The most distinctive residue of this site is an aspartate on a strand of the target, the bacterial CRISPR-associated endoribonuclease Cas2. Its negative charge sits beside a greasy patch of leucine, isoleucine, phenylalanine and methionine. Cas2 is best known for helping Cas1 add new spacers to CRISPR arrays.

Target sequence: MLLISYDISDTKLRTRFAKFLKKFGERLQYSVFEIRNSERVLINIETQIKQYFEKKFSQNDSIIIFHMSAHCKITRYGFAKNQETDLLIL

Starting binder sequence: MTEAELPEATRRILQIIAAAMAAKRTGLEGLSQGEKNRVRERAEQAELRDLTALAAEFGIEFRVYRN

Computed backbone of the complex, before any changes:
């Protein structure tokens, strides 16, 4: 499983990245996506980051891709509970 | 310019590691706020190389793309 966290200050660029990620996975919370760990999907995402998004970053922008092991599971607690300080892991 | 403001990427890495550590100790979810704070404090004192090694202990590898 891939977990992708991003902080992109430009609203247009941030929206474009979110729309791109929705093709491959689901938003868990603001600026956090869960993506299926597929080699083809990962290559596609990293290529777009390197060739397009990273080149347009402001100084403090970042994208982090977390490779979660098969032993890590995401569990959501409570309906509609989506909090920035509470991570949906395991 | 306050000391309380970590680089945003570092803060996000620390949050993921802390959540993974909590999940391993208590199953799905179970850290109190005090326990979360202690884990966060330990991770915030770690250098990035140490964060990579710490994350690997919990089955997490990560890549950072930043300016």
């Amino acid at each position: 499983m891939l977990l992708i966290s991003y902080d992109i200050s430009d609203t247009k660029l941030r929206t474009r990245f979110a729309k791109f990620l929705k093709k491959f996975g689901e938003r868990l919370q603001y600026s956090v996506f869960e993506i299926r760990n597929s080699e083809r999907v990962l290559i596609n995402i990293e290529t777009q980051i390197k060739q397009y998004f990273e080149k347009k970053f402001s100084q403090n922008d970042s994208i982090i891709i977390f490779h979660m092991s098969a032993h890590c599971k995401i569990t959501r607690y409570g309906f509609a509970k989506n909090q920035e300080t509470d991570l949906l892991i395991l | 310019m306050t000391e309380a403001e970590l680089p945003e990427a570092t803060r996000r890495i620390l949050q993921i590691i802390a959540a993974a550590m909590a999940a391993k100790r208590t199953g799905l979810e179970g850290l109190s706020q005090g326990e979360k704070n202690r884990v966060r404090e330990r991770a915030e004192q770690a250098e990035l190389r140490d964060l990579t090694a710490l994350a690997a202990e919990f089955g997490i590898e990560f890549r950072v793309y930043r300016n």

That aspartate is target D7, and the patch includes target L3, I64, F66 and M68. The starting binder, a 67-residue minibinder, laid helix 1 across the patch, with I13 and I16 packed against it and E8 uncomfortably close to D7, like charge to like. Its C-terminal strand, residues 61 to 66, paired with a target strand through backbone hydrogen bonds. Both the complex structures and the judgements of binding drawn from them were computed; nothing was measured.

## Round 1

The mutations were T10->I and M21->H in helix 1 and R63->T in the strand. T10 and M21 had no steady target contact, while R63 formed a salt bridge with target E46 and a backbone pairing with I65. The verdict on T10->I + M21->H + R63->T was improved predicted binding, by a wide margin, and all three were carried forward. The pose shifted: binder I10 packed on target M1, and binder M1 and L6 reached M68. T63 kept the backbone pairing without the salt bridge. The added nonpolar contact probably helped, though no single mutation can be credited.

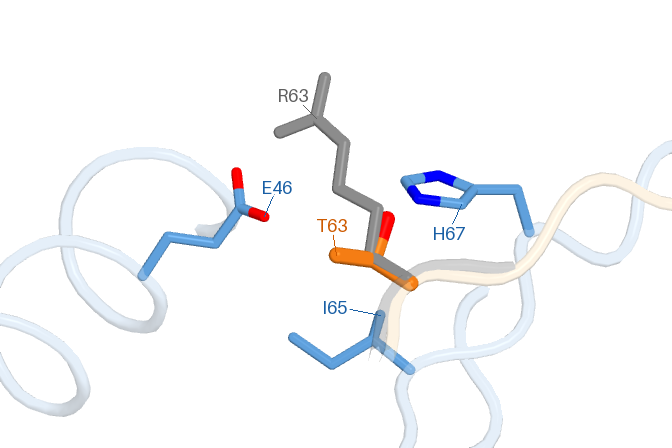
Binder mutation R63->T, with the old side chain in gray, the new one in orange and target E46, I65 and H67 in blue. Dashes in these pictures mark polar contacts in a single prediction; only those that persist from model to model count as bonds in the text.

## Round 2

I17->K in helix 1 was joined by N37->S and R40->T in helix 2. I17 packed on target S5 and F66, R40 packed on N60, and N37 only grazed Q59 and N60. The modelling pointed to I17->K + N37->S + R40->T weakening binding severely, so the working design stood. K17 kept S5 but lost F66, S37 touched nothing steadily, and the salt bridge from binder R25 to D7 disappeared. A likely reason is that a charged lysine suits a greasy neighbour such as F66 poorly.

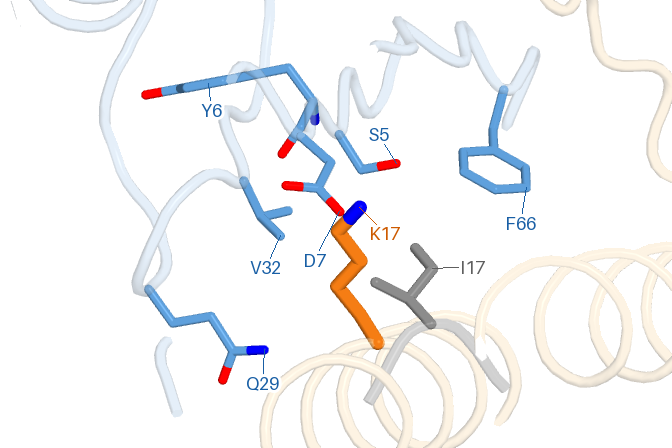
Binder mutation I17->K, shown with target S5, Y6, D7, Q29, V32 and F66.

## Round 3

K24->Y and R25->K in helix 1 were combined with I60->V in the loop before the strand. K24 and R25 each held a salt bridge with target D7, and I60 packed on M68. Predicted binding affinity following K24->Y + R25->K + I60->V turned out lower, and the working design was kept. Y24 made a hydrogen bond to D7, K25 had no steady contact, and V60 packed on both F66 and M68. Losing both salt bridges to D7 probably outweighed the new contacts.

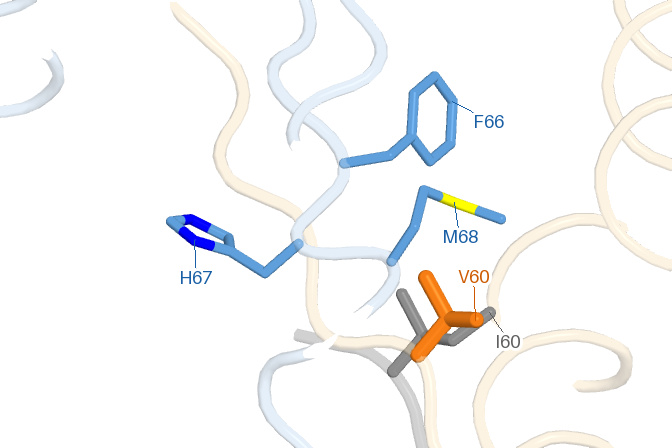
Binder mutation I60->V, shown with target F66, H67 and M68.

## Round 4

R25->E in helix 1, N37->Q in helix 2 and E61->H in the strand were tried together. R25 bridged D7, N37 lightly touched Q59 and N60, and E61 paired by backbone with H67 while also packing on it. R25->E + N37->Q + E61->H was examined, and the predicted call was a large reduction in binding; nothing was carried forward. The model offered no trustworthy pose, so new contacts cannot be read. Glutamate at position 25 would probably repel D7.

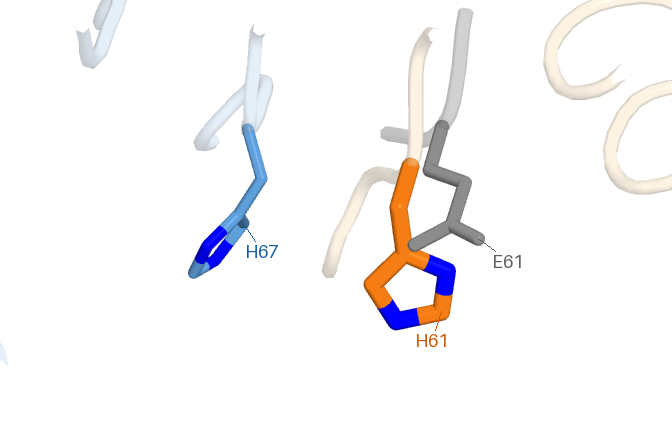
Binder mutation E61->H, shown with target H67.

## Round 5

K24->E and R25->S changed the two helix 1 residues that bridged D7, and N67->E changed the C-terminal residue, which packed on target S58 and Q59. The predicted effect of K24->E + R25->S + N67->E on binding was negative, and the working design remained. E24 lay near D7 with the same charge, and S25 had no steady contact. E67 kept Q59 and gained a backbone pairing with D61. The loss of positive charge facing D7 is the likeliest cause.

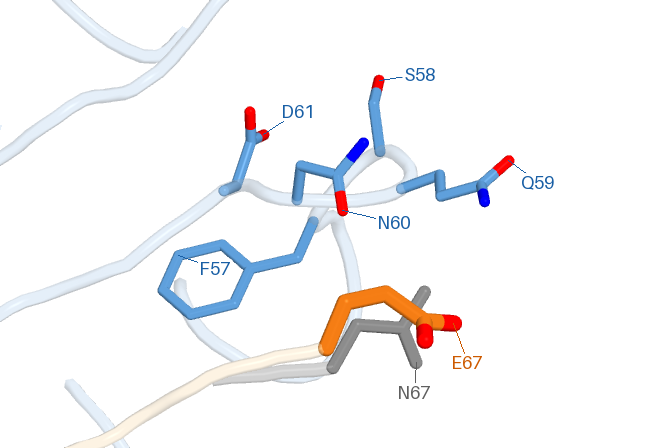
Binder mutation N67->E, shown with target F57, S58, Q59, N60 and D61.

## Round 6

R25->E and N37->Q returned, now with R66->K near the end of the strand. R25 bridged D7, N37 grazed Q59 and N60, and R66 packed on S62. Once R25->E + N37->Q + R66->K was introduced, the predicted interaction weakened greatly, and the working design stayed in place. Again the modelled placement was too uncertain to interpret. The reversed charge opposite D7 is a plausible cause, but N37->Q came with it both times, so the two cannot be separated.

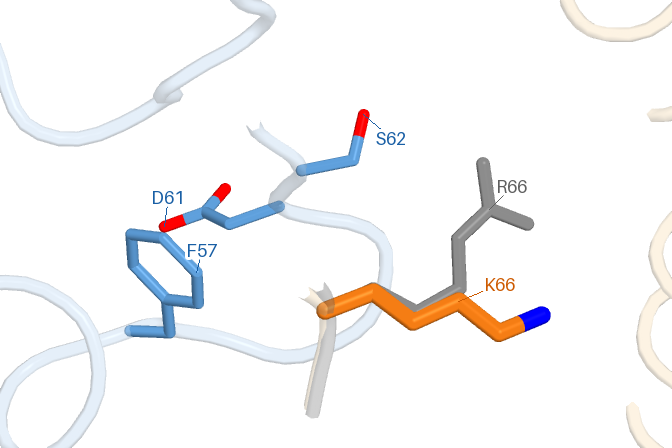
Binder mutation R66->K, shown with target F57, D61 and S62.

## Round 7

L6->S and A9->E in helix 1 were paired with Y65->D in the strand. L6 packed on target M1 and M68, and A9 came only lightly against M68. Y65 hydrogen-bonded to E46, packed on E46, I49 and K50, and paired by backbone with I63. The verdict on L6->S + A9->E + Y65->D was much reduced predicted binding, and the mutations were dropped. No dependable pose emerged. Aspartate lacks tyrosine's aromatic surface and shares E46's negative charge, which probably counted against it.

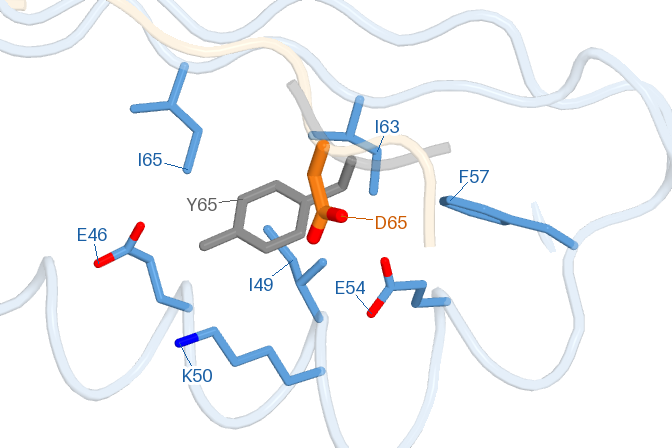
Binder mutation Y65->D, laid onto the earlier design's pose, with target E46, I49, K50, E54, F57, I63 and I65.

## Round 8

E44->Q and E47->G in helix 2 were combined with E61->H in the strand. E44 and E47 made only slight contact with target N60 and I64 respectively, while E61 paired by backbone with H67 and packed on it. The computed guess was that E44->Q + E47->G + E61->H weakened binding markedly, leaving the working design unchanged. With no reliable arrangement to inspect, the contacts do not explain the size of the loss.

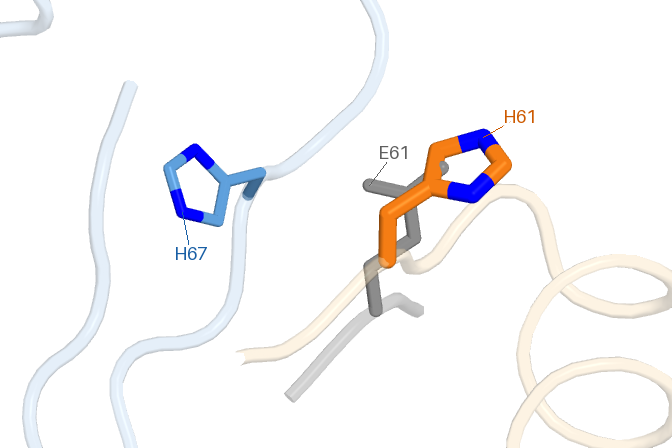
Binder mutation E61->H, shown with target H67.

## Round 9

I13->Y in helix 1, E47->I in helix 2 and I60->S in the loop came next. I13 packed on target L3, F66 and M68, E47 just met I64, and I60 packed on M68. Predicted affinity following I13->Y + E47->I + I60->S turned out lower, so the working design held. Y13 kept its packing and added a hydrogen bond to S5, and I47 still only brushed I64. S60 moved to F66 and bonded to the backbone of H67, while I17 lost F66. Serine's smaller, polar side chain probably served the greasy patch less well.

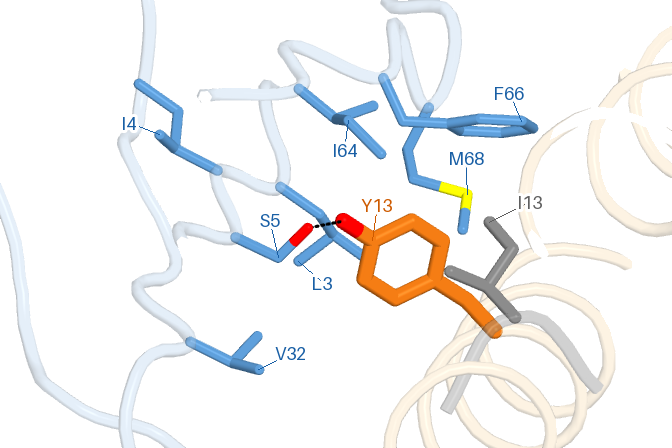
Binder mutation I13->Y, shown with target L3, I4, S5, V32, I64, F66 and M68.

## Round 10

I13->R and L14->M in helix 1 accompanied E47->M in helix 2. I13 covered target L3, F66 and M68, L14 packed on Q29 and V32, and E47 met I64 only slightly. I13->R + L14->M + E47->M was assessed, with a predicted call of sharply reduced binding; the working design was retained. The pose shifted. R13 had no steady contact, M14 took over L3, F66 and M68, and M47 packed on V32, while binder M1 and L6 lost M68. Arginine's charge probably could not be accommodated in the nonpolar patch.

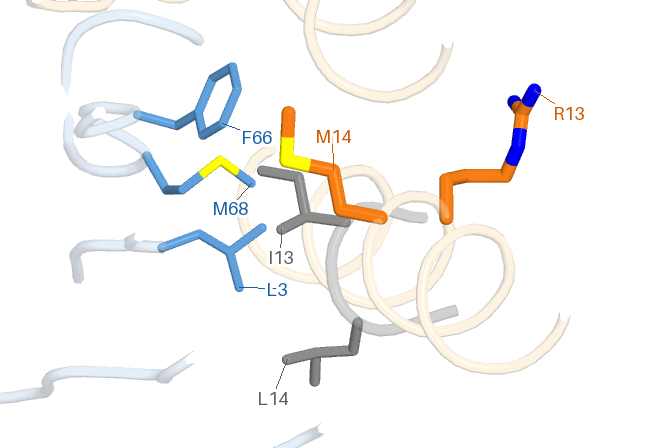
Binder mutations L14->M and I13->R, with the old binder laid onto the new pose and target L3, F66 and M68 shown.

## Round 11

L6->S in helix 1 was tested with E61->R and Y65->H in the strand. L6 packed on target M1 and M68, E61 on H67, and Y65 on E46, I49 and K50, with a hydrogen bond to E46. The predicted effect of L6->S + E61->R + Y65->H on binding was negative, and none was adopted. S6 lost its contacts, whereas R61 kept both its packing and its backbone pairing. H65 held I49, K50 and the backbone pairing with I63, but not E46. The small, polar serine probably left M1 and M68 poorly covered.

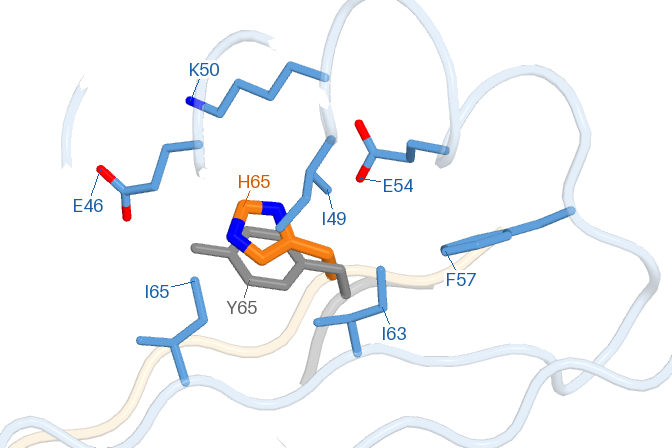
Binder mutation Y65->H, shown with target E46, I49, K50, E54, F57, I63 and I65.

## Round 12

A9->G and H21->L in helix 1 were joined by I60->T in the loop. A9 and H21 made only marginal contact, with target M68 and D7, while I60 packed on M68. Once A9->G + H21->L + I60->T was introduced, the predicted interaction weakened drastically, and the working design was kept. The model could not settle on a credible pose. Threonine is smaller and more polar than isoleucine, which may have cost cover over M68, but the cause remains open.

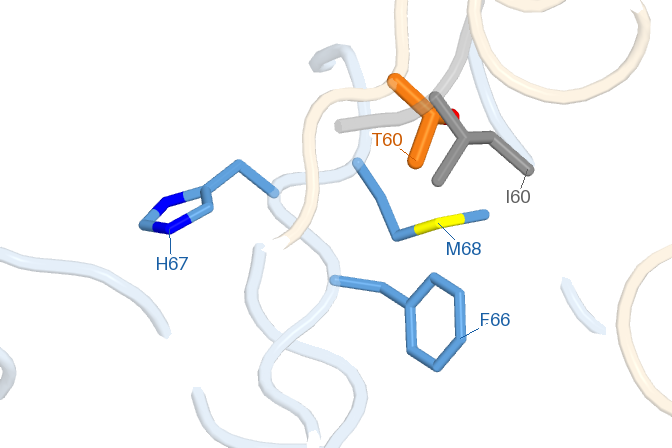
Binder mutation I60->T, shown with target F66, H67 and M68.

## Round 13

L6->W in helix 1 was combined with E44->S and E47->V in helix 2. L6 packed on target M1 and M68, while E44 and E47 had faint contact with N60 and I64. The verdict on L6->W + E44->S + E47->V was strongly reduced predicted binding, so the working design stood. W6 kept both methionines, S44 hydrogen-bonded to D7, and V47 had no steady contact. However, I13 lost M68 and I17 lost S5 and F66. Tryptophan's bulk may have disturbed these neighbours.

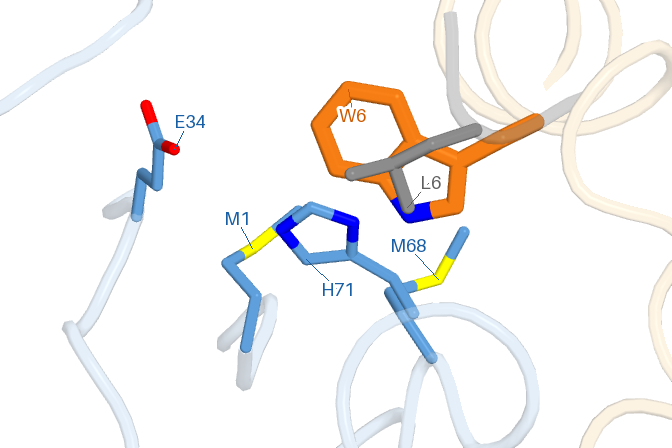
Binder mutation L6->W, shown with target M1, E34, M68 and H71.

## Round 14

R40->Q, E44->F and D50->K all lay in helix 2. R40 packed on target N60, E44 barely reached it, and D50 had no steady contact. The modelled guess was that R40->Q + E44->F + D50->K strengthened binding, and all three joined the working design. Q40 kept its packing and hydrogen-bonded to N60, F44 packed on S62, and K50 still touched nothing steadily. N37 gained hydrogen bonds to Q59 and N60, and R66 one to N60. The extra polar contacts around N60 probably helped, though the share of each mutation is unknown.

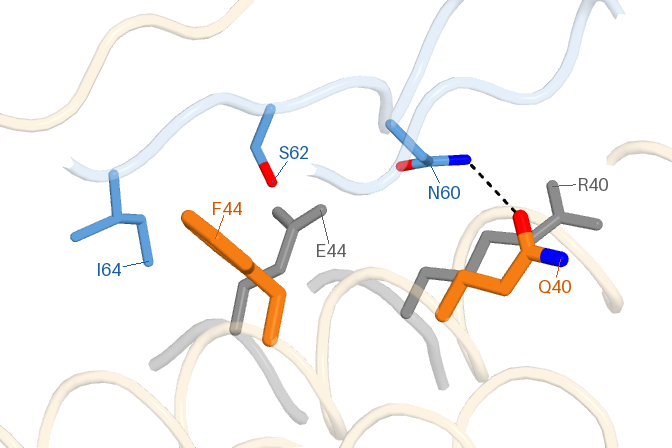
Binder mutations R40->Q and E44->F, shown with target N60, S62 and I64.

## Round 15

E3->D and A9->F in helix 1 were tried with F62->A in the strand. E3 lightly touched target A70, A9 grazed M68, and F62 packed on I64 and F66. Predicted affinity following E3->D + A9->F + F62->A turned out far lower, and the working design was unchanged. F9 packed on M68 and T63 gained a hydrogen bond to H67, but A62 kept only F66. I10, I13 and I17 also lost contacts with M1, M68 and F66 respectively. Alanine is probably too small to fill phenylalanine's place.

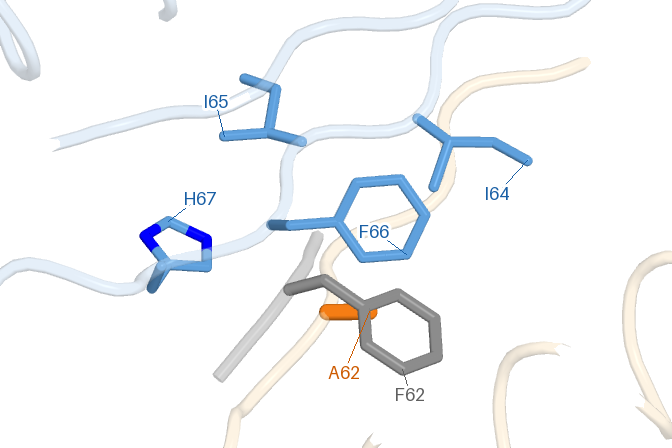
Binder mutation F62->A, shown with target I64, I65, F66 and H67.

## Round 16

E41->L and L51->Y in helix 2 were paired with F62->W in the strand. E41 skimmed target N60, L51 packed on F66, and F62 packed on I64 and F66. E41->L + L51->Y + F62->W was examined, and the predicted call was a heavy loss of binding; the working design was not altered. W62 kept both contacts, but L41 and Y51 had none that were steady. The pose shifted, F44 moved from S62 to I64, and L14 lost Q29. The larger aromatic side chains may have forced that shift.

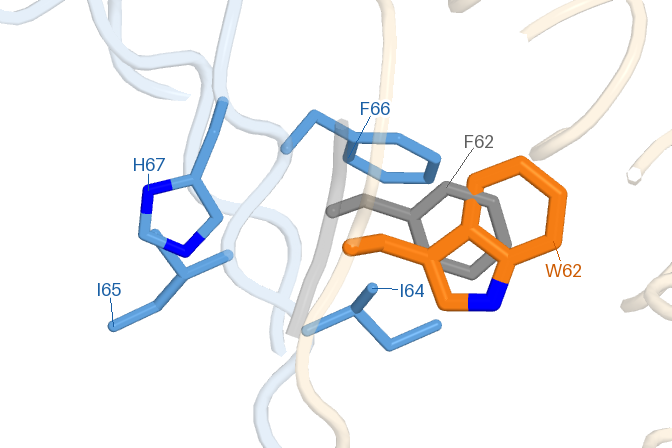
Binder mutation F62->W, shown with target I64, I65, F66 and H67.

## What this target wants from a binder

The best design overall was the working design from Round 14, predicted to bind far better than the starting binder. It carries T10->I, M21->H, R63->T, R40->Q, E44->F and D50->K.

Final binder sequence: MTEAELPEAIRRILQIIAAAHAAKRTGLEGLSQGEKNRVQERAFQAELRKLTALAAEFGIEFTVYRN

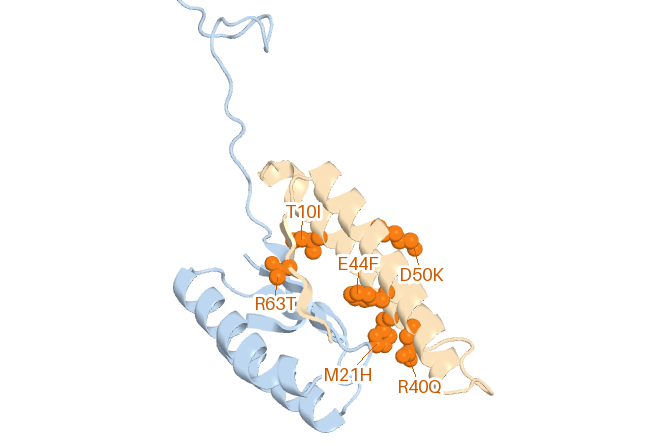
The whole final complex, with the target in pale blue, the binder in pale orange and the side chains that differ from the start as orange spheres.

The predictions favor a nonpolar face on helix 1. Binder L6, I10, I13 and I17 cover target M1, L3, F66 and M68, and polar or charged replacements at 6, 13 and 17 all came with losses. Keeping contact was not enough, since L6->W and I13->Y also appeared in weaker designs. Beside this face, K24 and R25 should stay positively charged to meet D7. Acidic residues there look especially risky, and even R25->K lost its contact.

On the strand, the predictions favor F62 against I64 and F66, and Y65 against E46, I49 and K50. I60 is best left as isoleucine over M68, since valine, serine and threonine all accompanied losses. Position 63 tolerated threonine, which kept the backbone pairing. In helix 2, N37 and Q40 suit the polar surface at Q59 and N60, and F44 was accepted beside S62.

The main things to avoid are charge in the greasy patch, negative charge facing D7 and changes in aromatic size at position 62. These lessons keep some doubt: every round changed three residues at once, so no mutation was tested alone.